Interviewer: The target is Invasion protein B, with the sequence: MSRAKVALLCSSIAFGLAPAAVAQSALPNGATTLQETYQDWRVACGQRNKAPACALSQDQTQQNGQRLLAVEMQMRPDGSAVATLLLPFGIVLDSGVTPNVDDQPPLKPVRFRTCLPTGCIALLPIDAATVTKLRTGSRLNLKVIADADKPLSFPVSLQGFSAALDRVAALSPR

The starting minibinder is: SKKMTFEEFKDYQFDRIYKDLKEVPKEENMDSEDDLDFLEDILFYFMMIFEEEFEEWHKSLFG

Predicted structure:
């Protein structure tokens, strides 16, 4: 299973302007796309409405090409975030996803919204306090009920999460 | 079914998925105009990452 990759275009717009910190939405060197890796997390940016749109993501795929999970996360201006979860088939949809950080108490469950051929989507709102926990944590566990009422947990590595999130926040002013 | 181009299929799936995602329960607090704009950007980026999966899906239905 392949990923659509945002091509890195090294385009410089040199019309006598220095778009440094003044151009909050500009990517480095006037690029229109960006891809960077921070341990287990990837930062990728494209253009949306003539401004950079950046997110961090993690994709776990088995050797046979089957996805175990994918997580995409975008930061809100108030320090909160939303994670988009793509989890495999074979899950009791009505039970949703119950997240927890490391060994801490569970967060509020979220429900699945729709399915694609490669898995089912849930949205996980993450408040600023929980973002702080993720920055210092080792793992985000996504707990579900699988077929035959079996509890199942999908571990999301947080290695490189804090650095990747800082980068997305710096590149994505909204 | 009527044959769609891949670009038409992506537009259709974007609209369908976006409608499903924006039906947010009150307890998830994603109902402001800024939340909806943010959700649209999330979906746009998601569909860029998984473009090959959408292409395979399109092919299985129309190709």
């Amino acid at each position: 299973m392949s990923r659509a990759k945002v091509a890195l275009l090294c385009s410089s717009i040199a019309f006598g302007l220095a778009p440094a910190a003044v151009a909050q939405s500009a990517l480095p060197n006037g690029a229109t796309t960006l891809q960077e890796t921070y341990q287990d997390w990837r930062v990728a940016c494209g253009q949306r409405n003539k401004a950079p749109a950046c997110a961090l993501s993690q994709d776990q795929t088995q050797q046979n090409g089957q996805r175990l999970l994918a997580v995409e996360m975008q930061m809100r201006p108030d320090g909160s975030a939303v994670a988009t979860l793509l989890l495999p088939f074979g899950i009791v949809l009505d039970s949703g996803v119950t997240p927890n950080v490391d060994d801490q108490p569970p967060l509020k469950p979220v429900r699945f919204r729709t399915c694609l051929p490669t898995g089912c989507i849930a949205l996980l709102p993450i408040d600023a306090a929980t973002v702080t926990k993720l920055r210092t944590g080792s793992r985000l566990n996504l707990k579900v009920i699988a077929d035959a009422d079996k509890p199942l947990s999908f571990p999301v590595s947080l290695q490189g999460f804090s650095a990747a999130l800082d980068r997305v926040a710096a590149l994505s002013p909204r | 079914s009527k044959k769609m181009t891949f670009e038409e299929f992506k537009d259709y799936q974007f609209d369908r998925i976006y409608k499903d995602l924006k039906e947010v329960p009150k307890e998830e607090n994603m109902d402001s105009e800024d939340d909806l704009d943010f959700l649209e950007d999330i979906l746009f980026y998601f569909m860029m990452i998984f473009e090959e999966e959408f292409e395979e899906w399109h092919k299985s239905l129309f190709g």

Designer: Every structure and binding outcome here is computed rather than measured.

Interviewer: The first round is E52N, in the binder's second helix. How does it fare?

Designer: It is predicted to be tolerated, with little change. Neither the glutamate nor the shorter, neutral asparagine keeps up a contact with the target, so the charge here seems dispensable. The starting design remains the incumbent, the best so far, on which each new mutation is made.

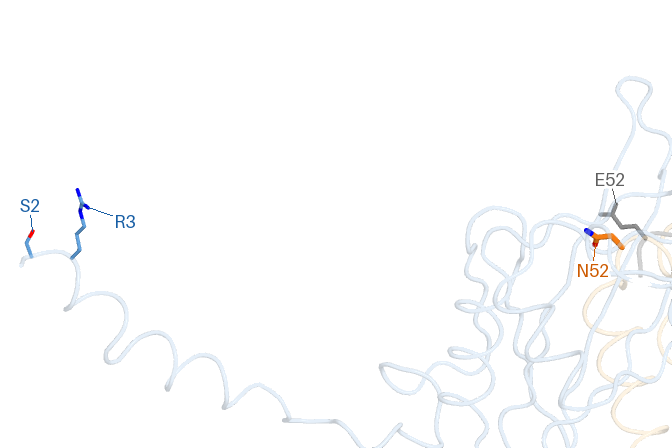
E52N is shown near target S2 and R3, with the old side chain gray, the new one orange and the target's residues blue. Here and below, any dashes link polar atoms that lie close in one sampled model; a bond that most other predictions lack is treated as absent in the text.

Interviewer: What about F50E, on the same helix?

Designer: That is predicted to be severely damaging. The phenylalanine rests against target R67, A70 and L86, whereas the variant cannot be placed reliably on the target. A likely reason is that glutamate removes the ring and brings a negative charge into a partly nonpolar site, where shedding its water is costly.

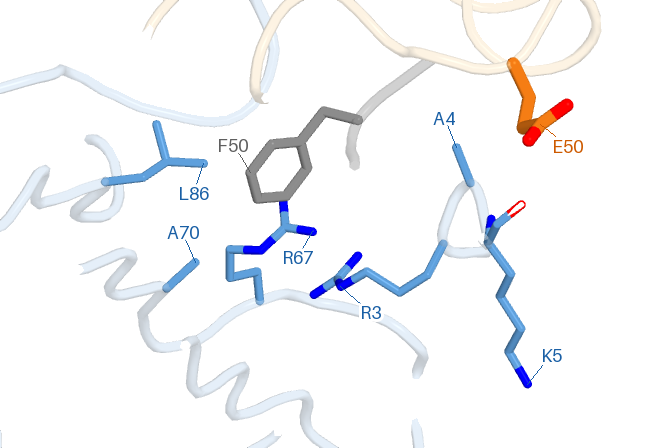
F50E is laid onto the earlier design's pose, beside target R67, A70 and L86.

Interviewer: Back at binder position 52, what does E52Q do?

Designer: The prediction is that it is tolerated, leaving the incumbent in place. Glutamine keeps glutamate's length without its charge, and it too has no lasting partner on the target. All three polar side chains serve about equally here.

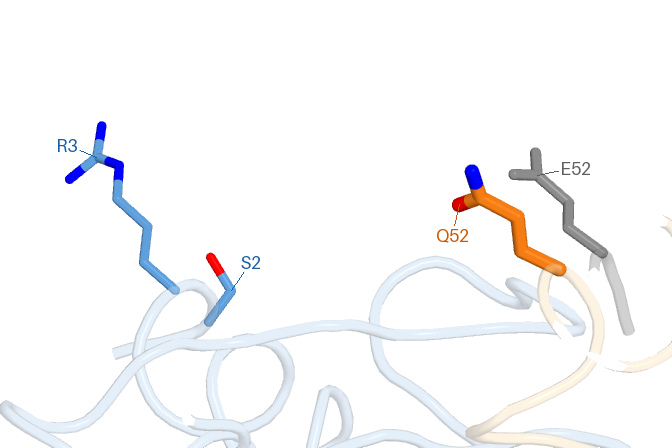
E52Q appears with target S2 and R3.

Interviewer: And F54Y, further along the second helix?

Designer: It comes out as heavily damaging in the prediction. Binder F54 lies against target L116, and with tyrosine no dependable binding arrangement emerges. The only addition is a hydroxyl, which suggests that this nonpolar spot lacks either the room or a hydrogen-bond partner for it.

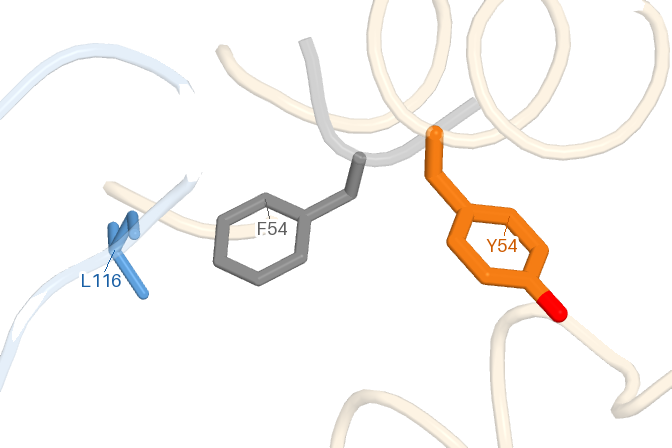
F54Y is overlaid on the earlier design's pose, next to target L116.

Interviewer: How does M48I do, also in that helix?

Designer: It is predicted to be very damaging. The methionine has no persistent target contact in the incumbent, yet the variant's position on the target becomes uncertain, so the contacts don't explain this. Isoleucine branches close to the backbone and may fit poorly where flexible methionine can adapt, but that is conjecture.

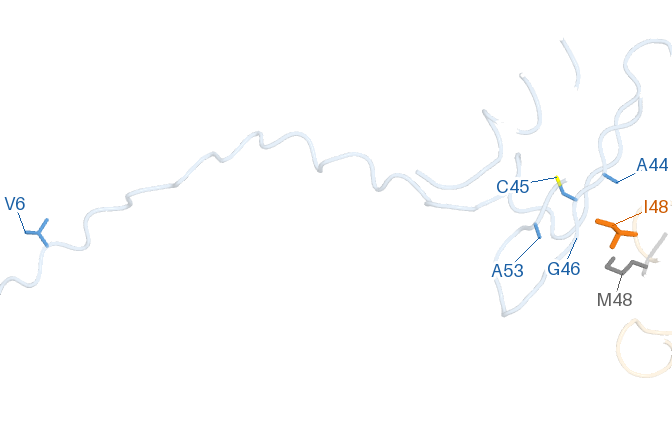
M48I is shown with target V6, A44, C45, G46 and A53.

Interviewer: Moving to the first helix, what happens with F14Y?

Designer: This mutation is predicted to be tolerated, with no real gain, so it isn't kept. Neither ring engages the target consistently. Nearby, binder R16 gains a hydrogen bond to the backbone of target C115, and binder I17 shifts from target L116 to T114. The same added hydroxyl thus matters far less here than at binder position 54, where the ring meets the target.

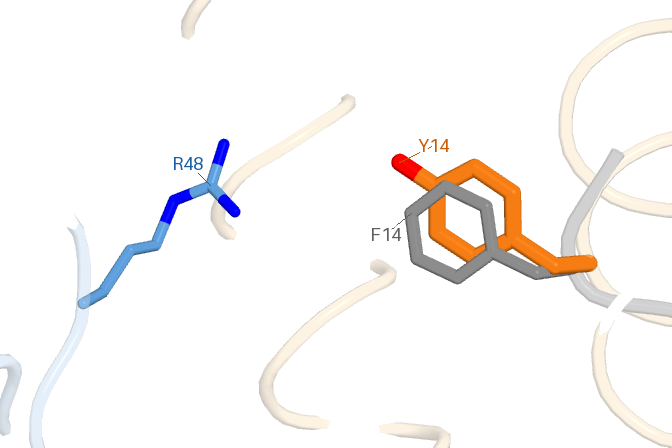
F14Y is drawn with target R48.

Interviewer: What of E23A, in the same helix?

Designer: Tolerated, by the prediction, and level with the incumbent, which stays. Glutamate holds no regular contact with the target and neither does alanine, so trimming the side chain appears to take nothing from the interface.

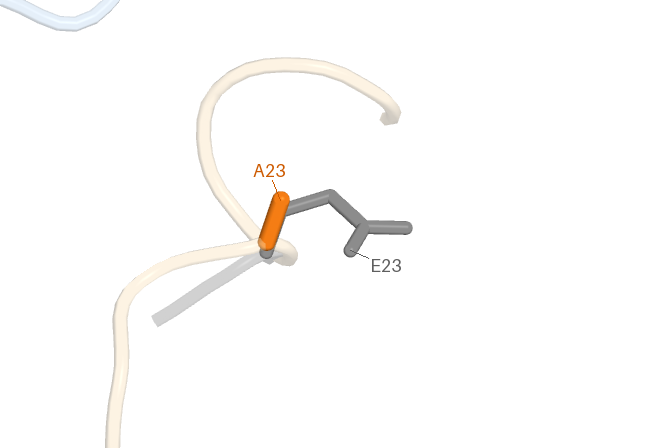
E23A is shown with no target residue close enough to be drawn.

Interviewer: And I17H, also in the first helix?

Designer: That one is predicted to be damaging. The isoleucine sits against target L116, while the histidine variant has no trustworthy placement. A flat, polar ring is probably a poor substitute for a branched hydrocarbon beside that leucine.

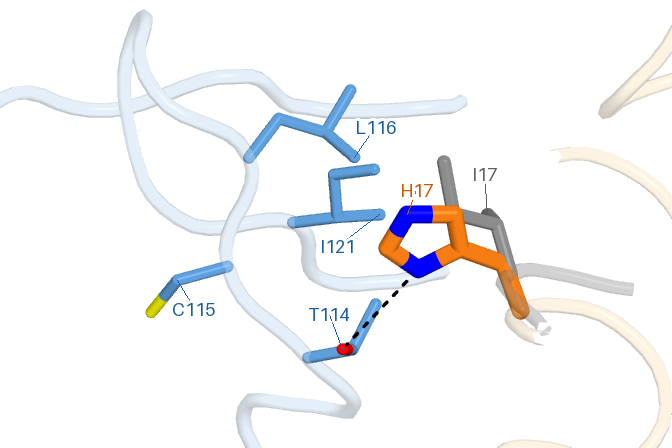
I17H appears among target T114, C115, L116 and I121.

Interviewer: How about E28L, toward the end of that helix?

Designer: It is predicted to be tolerated, without enough difference to be carried forward. Glutamate and leucine both lean on target P125. That contact plausibly needs only some hydrocarbon, which the stem of glutamate already supplies.

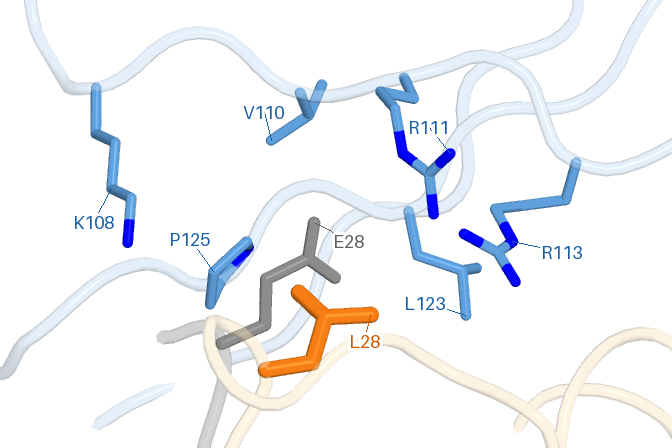
E28L is shown with target K108, R111, R113 and P125.

Interviewer: In the second helix again, what does E53H bring?

Designer: A strongly damaging change is predicted. Binder E53 forms a salt bridge with target R67 and rests against T118, and with histidine there is no convincing model of the complex. Histidine is mostly neutral and cannot offer arginine an opposite charge, which may account for the loss.

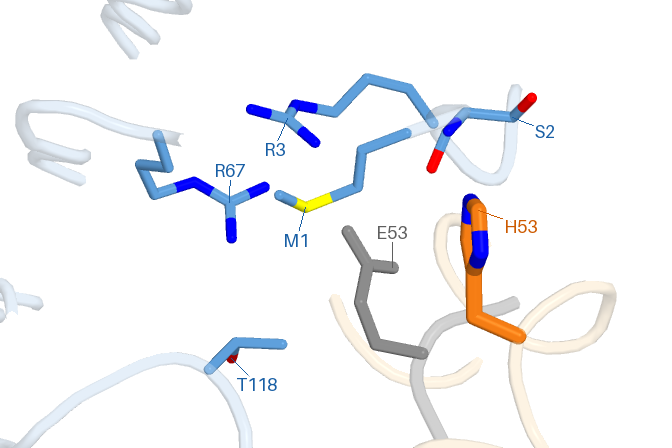
E53H is laid onto the earlier design's pose, near target R67 and T118.

Interviewer: What about Y45I, in the middle of that helix?

Designer: It is predicted to be highly advantageous, and it becomes the incumbent. Tyrosine lies against target A55, while isoleucine reaches A53, C54 and Q74 on the target's strands. Its neighbours gain too: binder F44 meets target Q47, binder F46 meets target E72, and binder I49 meets target A44. My inference is that the compact side chain lets the helix settle more closely onto the strands than the long tyrosine allows.

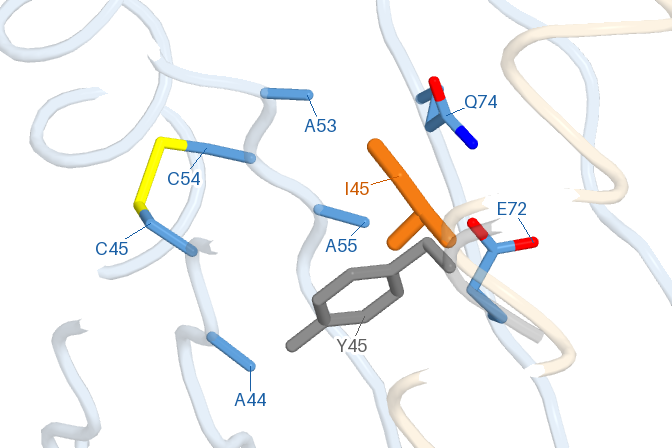
Y45I is drawn with target A44, A53, C54, A55, E72 and Q74.

Interviewer: On that background, how does D11S fare in the first helix?

Designer: The prediction has it as tolerated and essentially neutral, so the incumbent stands. Aspartate and serine both lack a stable target contact, and the charge seems to contribute little.

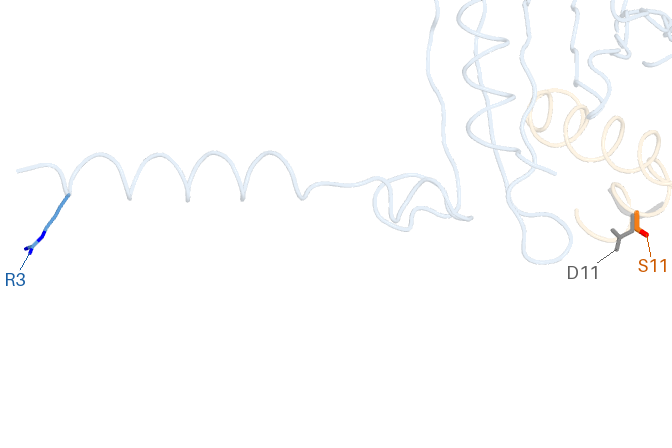
D11S appears with target R3.

Interviewer: And L21F, further along the first helix?

Designer: It too is predicted to be tolerated, and it isn't adopted. Leucine contacts target R113 and L123, with a backbone hydrogen bond to R113. Phenylalanine keeps the packing and adds target I121, but loses that bond. Elsewhere, binder E23 gains a backbone hydrogen bond to target R111, while binder M48 gives up a contact it now has with target A44. The gains and losses may simply cancel.

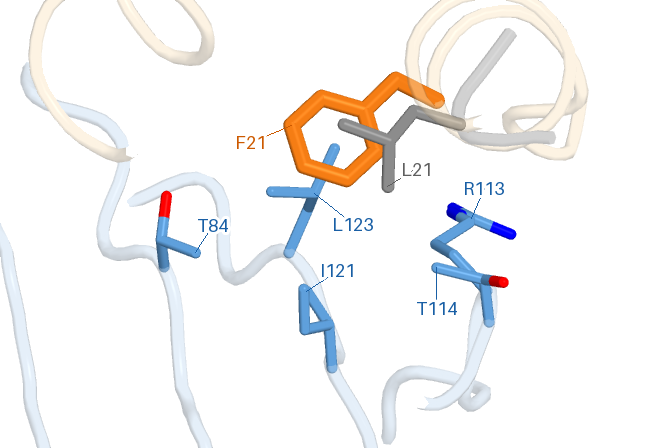
L21F is shown beside target R113, I121 and L123.

Interviewer: What does F50H do in the second helix?

Designer: This is predicted to be advantageous, making Y45I+F50H the incumbent. Phenylalanine at this stage touches target R67 and A70. Histidine instead lies against target E72 and hydrogen-bonds to it, while binder F46 gains target L86 and binder I49 gains target E72. Histidine probably suits the site because it keeps a ring and adds a hydrogen-bond donor. Glutamate, tried on the starting design, offers neither and could be repelled by E72.

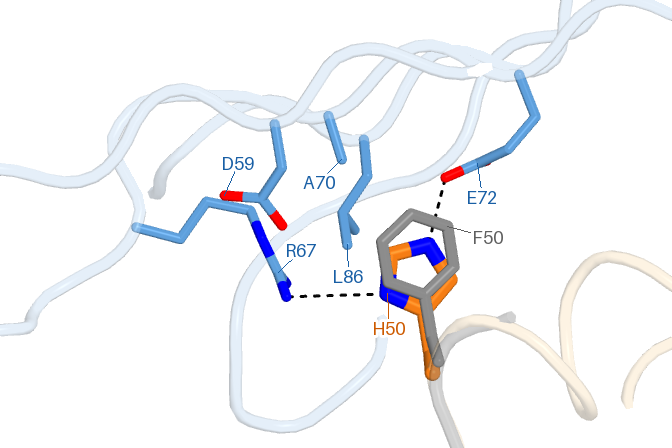
F50H is drawn among target D59, R67, A70, E72 and L86.

Interviewer: How does E53D turn out, about a turn further on?

Designer: It is predicted to be tolerated, about even with the incumbent, which is retained. Aspartate preserves the salt bridge to target R67 and the packing against T118, though not the hydrogen bond to T118. Binder I42 also gains a backbone hydrogen bond to target Q74. Set beside E53H, this suggests that the negative charge matters more than the length.

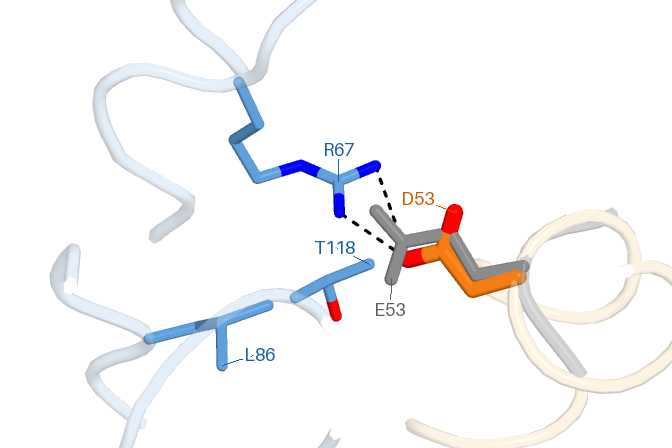
E53D appears with target R67, L86 and T118.

Interviewer: And P25F, in the first helix?

Designer: The prediction is advantageous, and P25F joins the incumbent. Proline has no sustained target contact, but phenylalanine reaches target L123. Binder V24 now meets L123 as well, and binder E27 forms a salt bridge with target R113. Meanwhile binder I17 moves from target L116 to T114, and binder I45 loses target C54 and A55. Covering the nonpolar L123 may be the benefit, and removing a proline may also regularize the helix, but this round cannot separate the two.

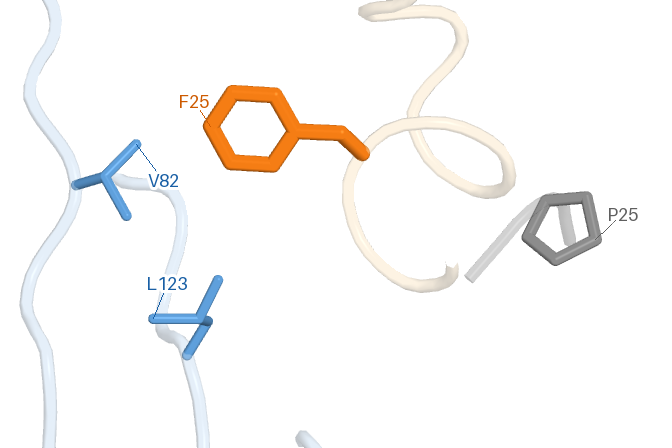
P25F is shown near target V82 and L123, with the old binder laid onto the new pose.

Interviewer: What about D34Q, near the start of the second helix?

Designer: It is predicted to be tolerated, with no appreciable shift, so the aspartate stays. Either side chain only grazes target R76. An acid near an arginine seems to add little when the two hardly meet.

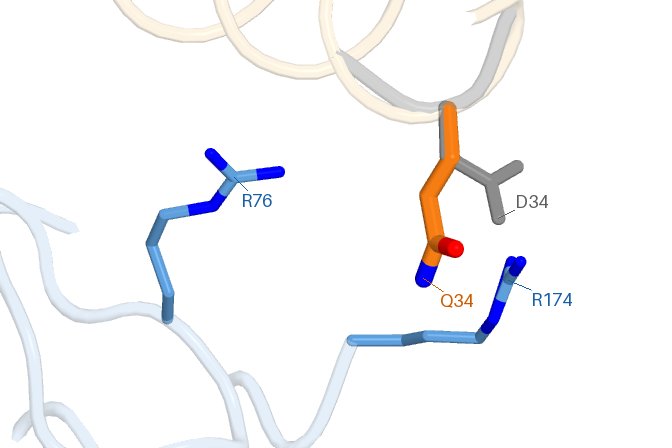
D34Q is drawn with target R76 and R174.

Interviewer: How does E53D fare now that P25F is present?

Designer: Once more it is predicted to be tolerated, without displacing the incumbent. Both acids pair with target R67 and rest on T118. This time aspartate adds a hydrogen bond to T118, and binder F46 picks up target L86. That hydrogen bond comes and goes with little effect, so the salt bridge looks like the more important feature.

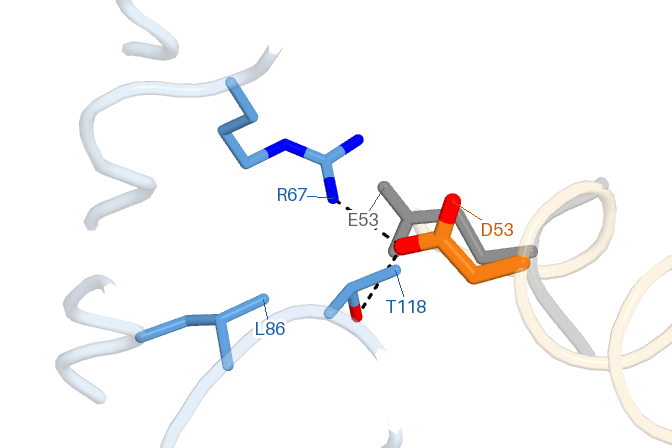
E53D is shown beside target R67, L86 and T118.

Interviewer: And M30D, in the loop between the helices?

Designer: That mutation is predicted to be severely damaging, and it is dropped. Methionine just brushes target R76 and V82. Aspartate keeps no contact, even with the arginine nearby, and binder V24 loses target L123. Such light contacts don't fully explain so large a fall. Methionine may help hold the loop and helices in place, which a short, charged side chain would do poorly.

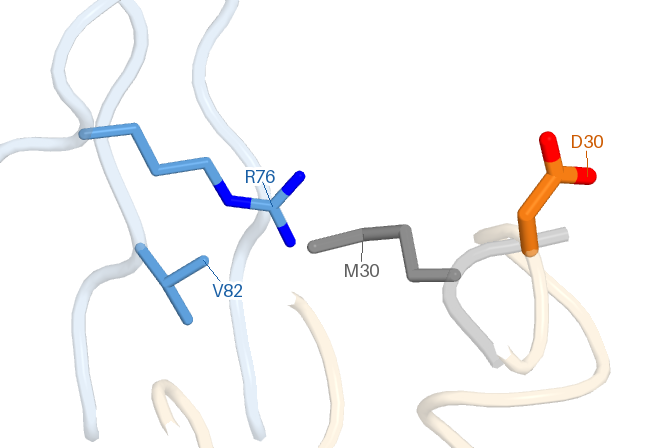
M30D appears with target R76 and V82.

Interviewer: Which design is best overall?

Designer: The one carrying P25F+Y45I+F50H. Its predicted binding is far better than the starting design's, and its interface is modelled with confidence.

Its sequence is: SKKMTFEEFKDYQFDRIYKDLKEVFKEENMDSEDDLDFLEDILFIFMMIHEEEFEEWHKSLFG

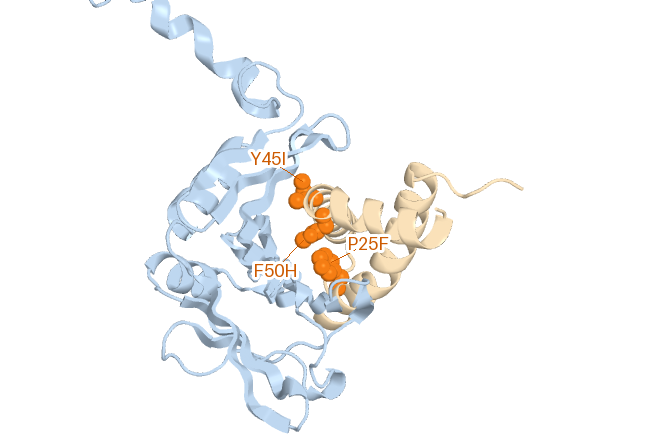
The whole final complex is shown with the target pale blue, the binder pale orange and the side chains that differ from the start as orange spheres.

Interviewer: So what does this target want from a binder?

Designer: The predictions favor a nonpolar helical face fitted closely to the target's strands. In the second helix, binder F38 and I42 cover target Q74 and V82, while binder F44, I45, M48 and I49 cover the area around target A44, G46 and A53. Compact isoleucine is preferred to tyrosine at binder position 45. Binder F46, F54 and W57 gather around target L116. From the first helix, binder L21, V24 and F25 cover target L123, with leucine or phenylalanine serving equally at 21.

They also favor matched polar partners: a hydrogen-bonding ring at binder position 50 for target E72, and an acid of either length at 53 for target R67. Other binder acids pair with target R48, R76 and R113, and binder R16 and D20 hydrogen-bond to target T114, though no round isolates those pairings.

The changes to avoid, by these predictions, are an acid at binder position 30 or 50, histidine at 17 or 53, tyrosine at 54 and isoleucine at 48. The substitutions tried at 11, 14, 23, 28, 34 and 52 make little difference. Sparse contact alone does not mark a position as free to change, however, since the predictions favor keeping the methionines at both 30 and 48.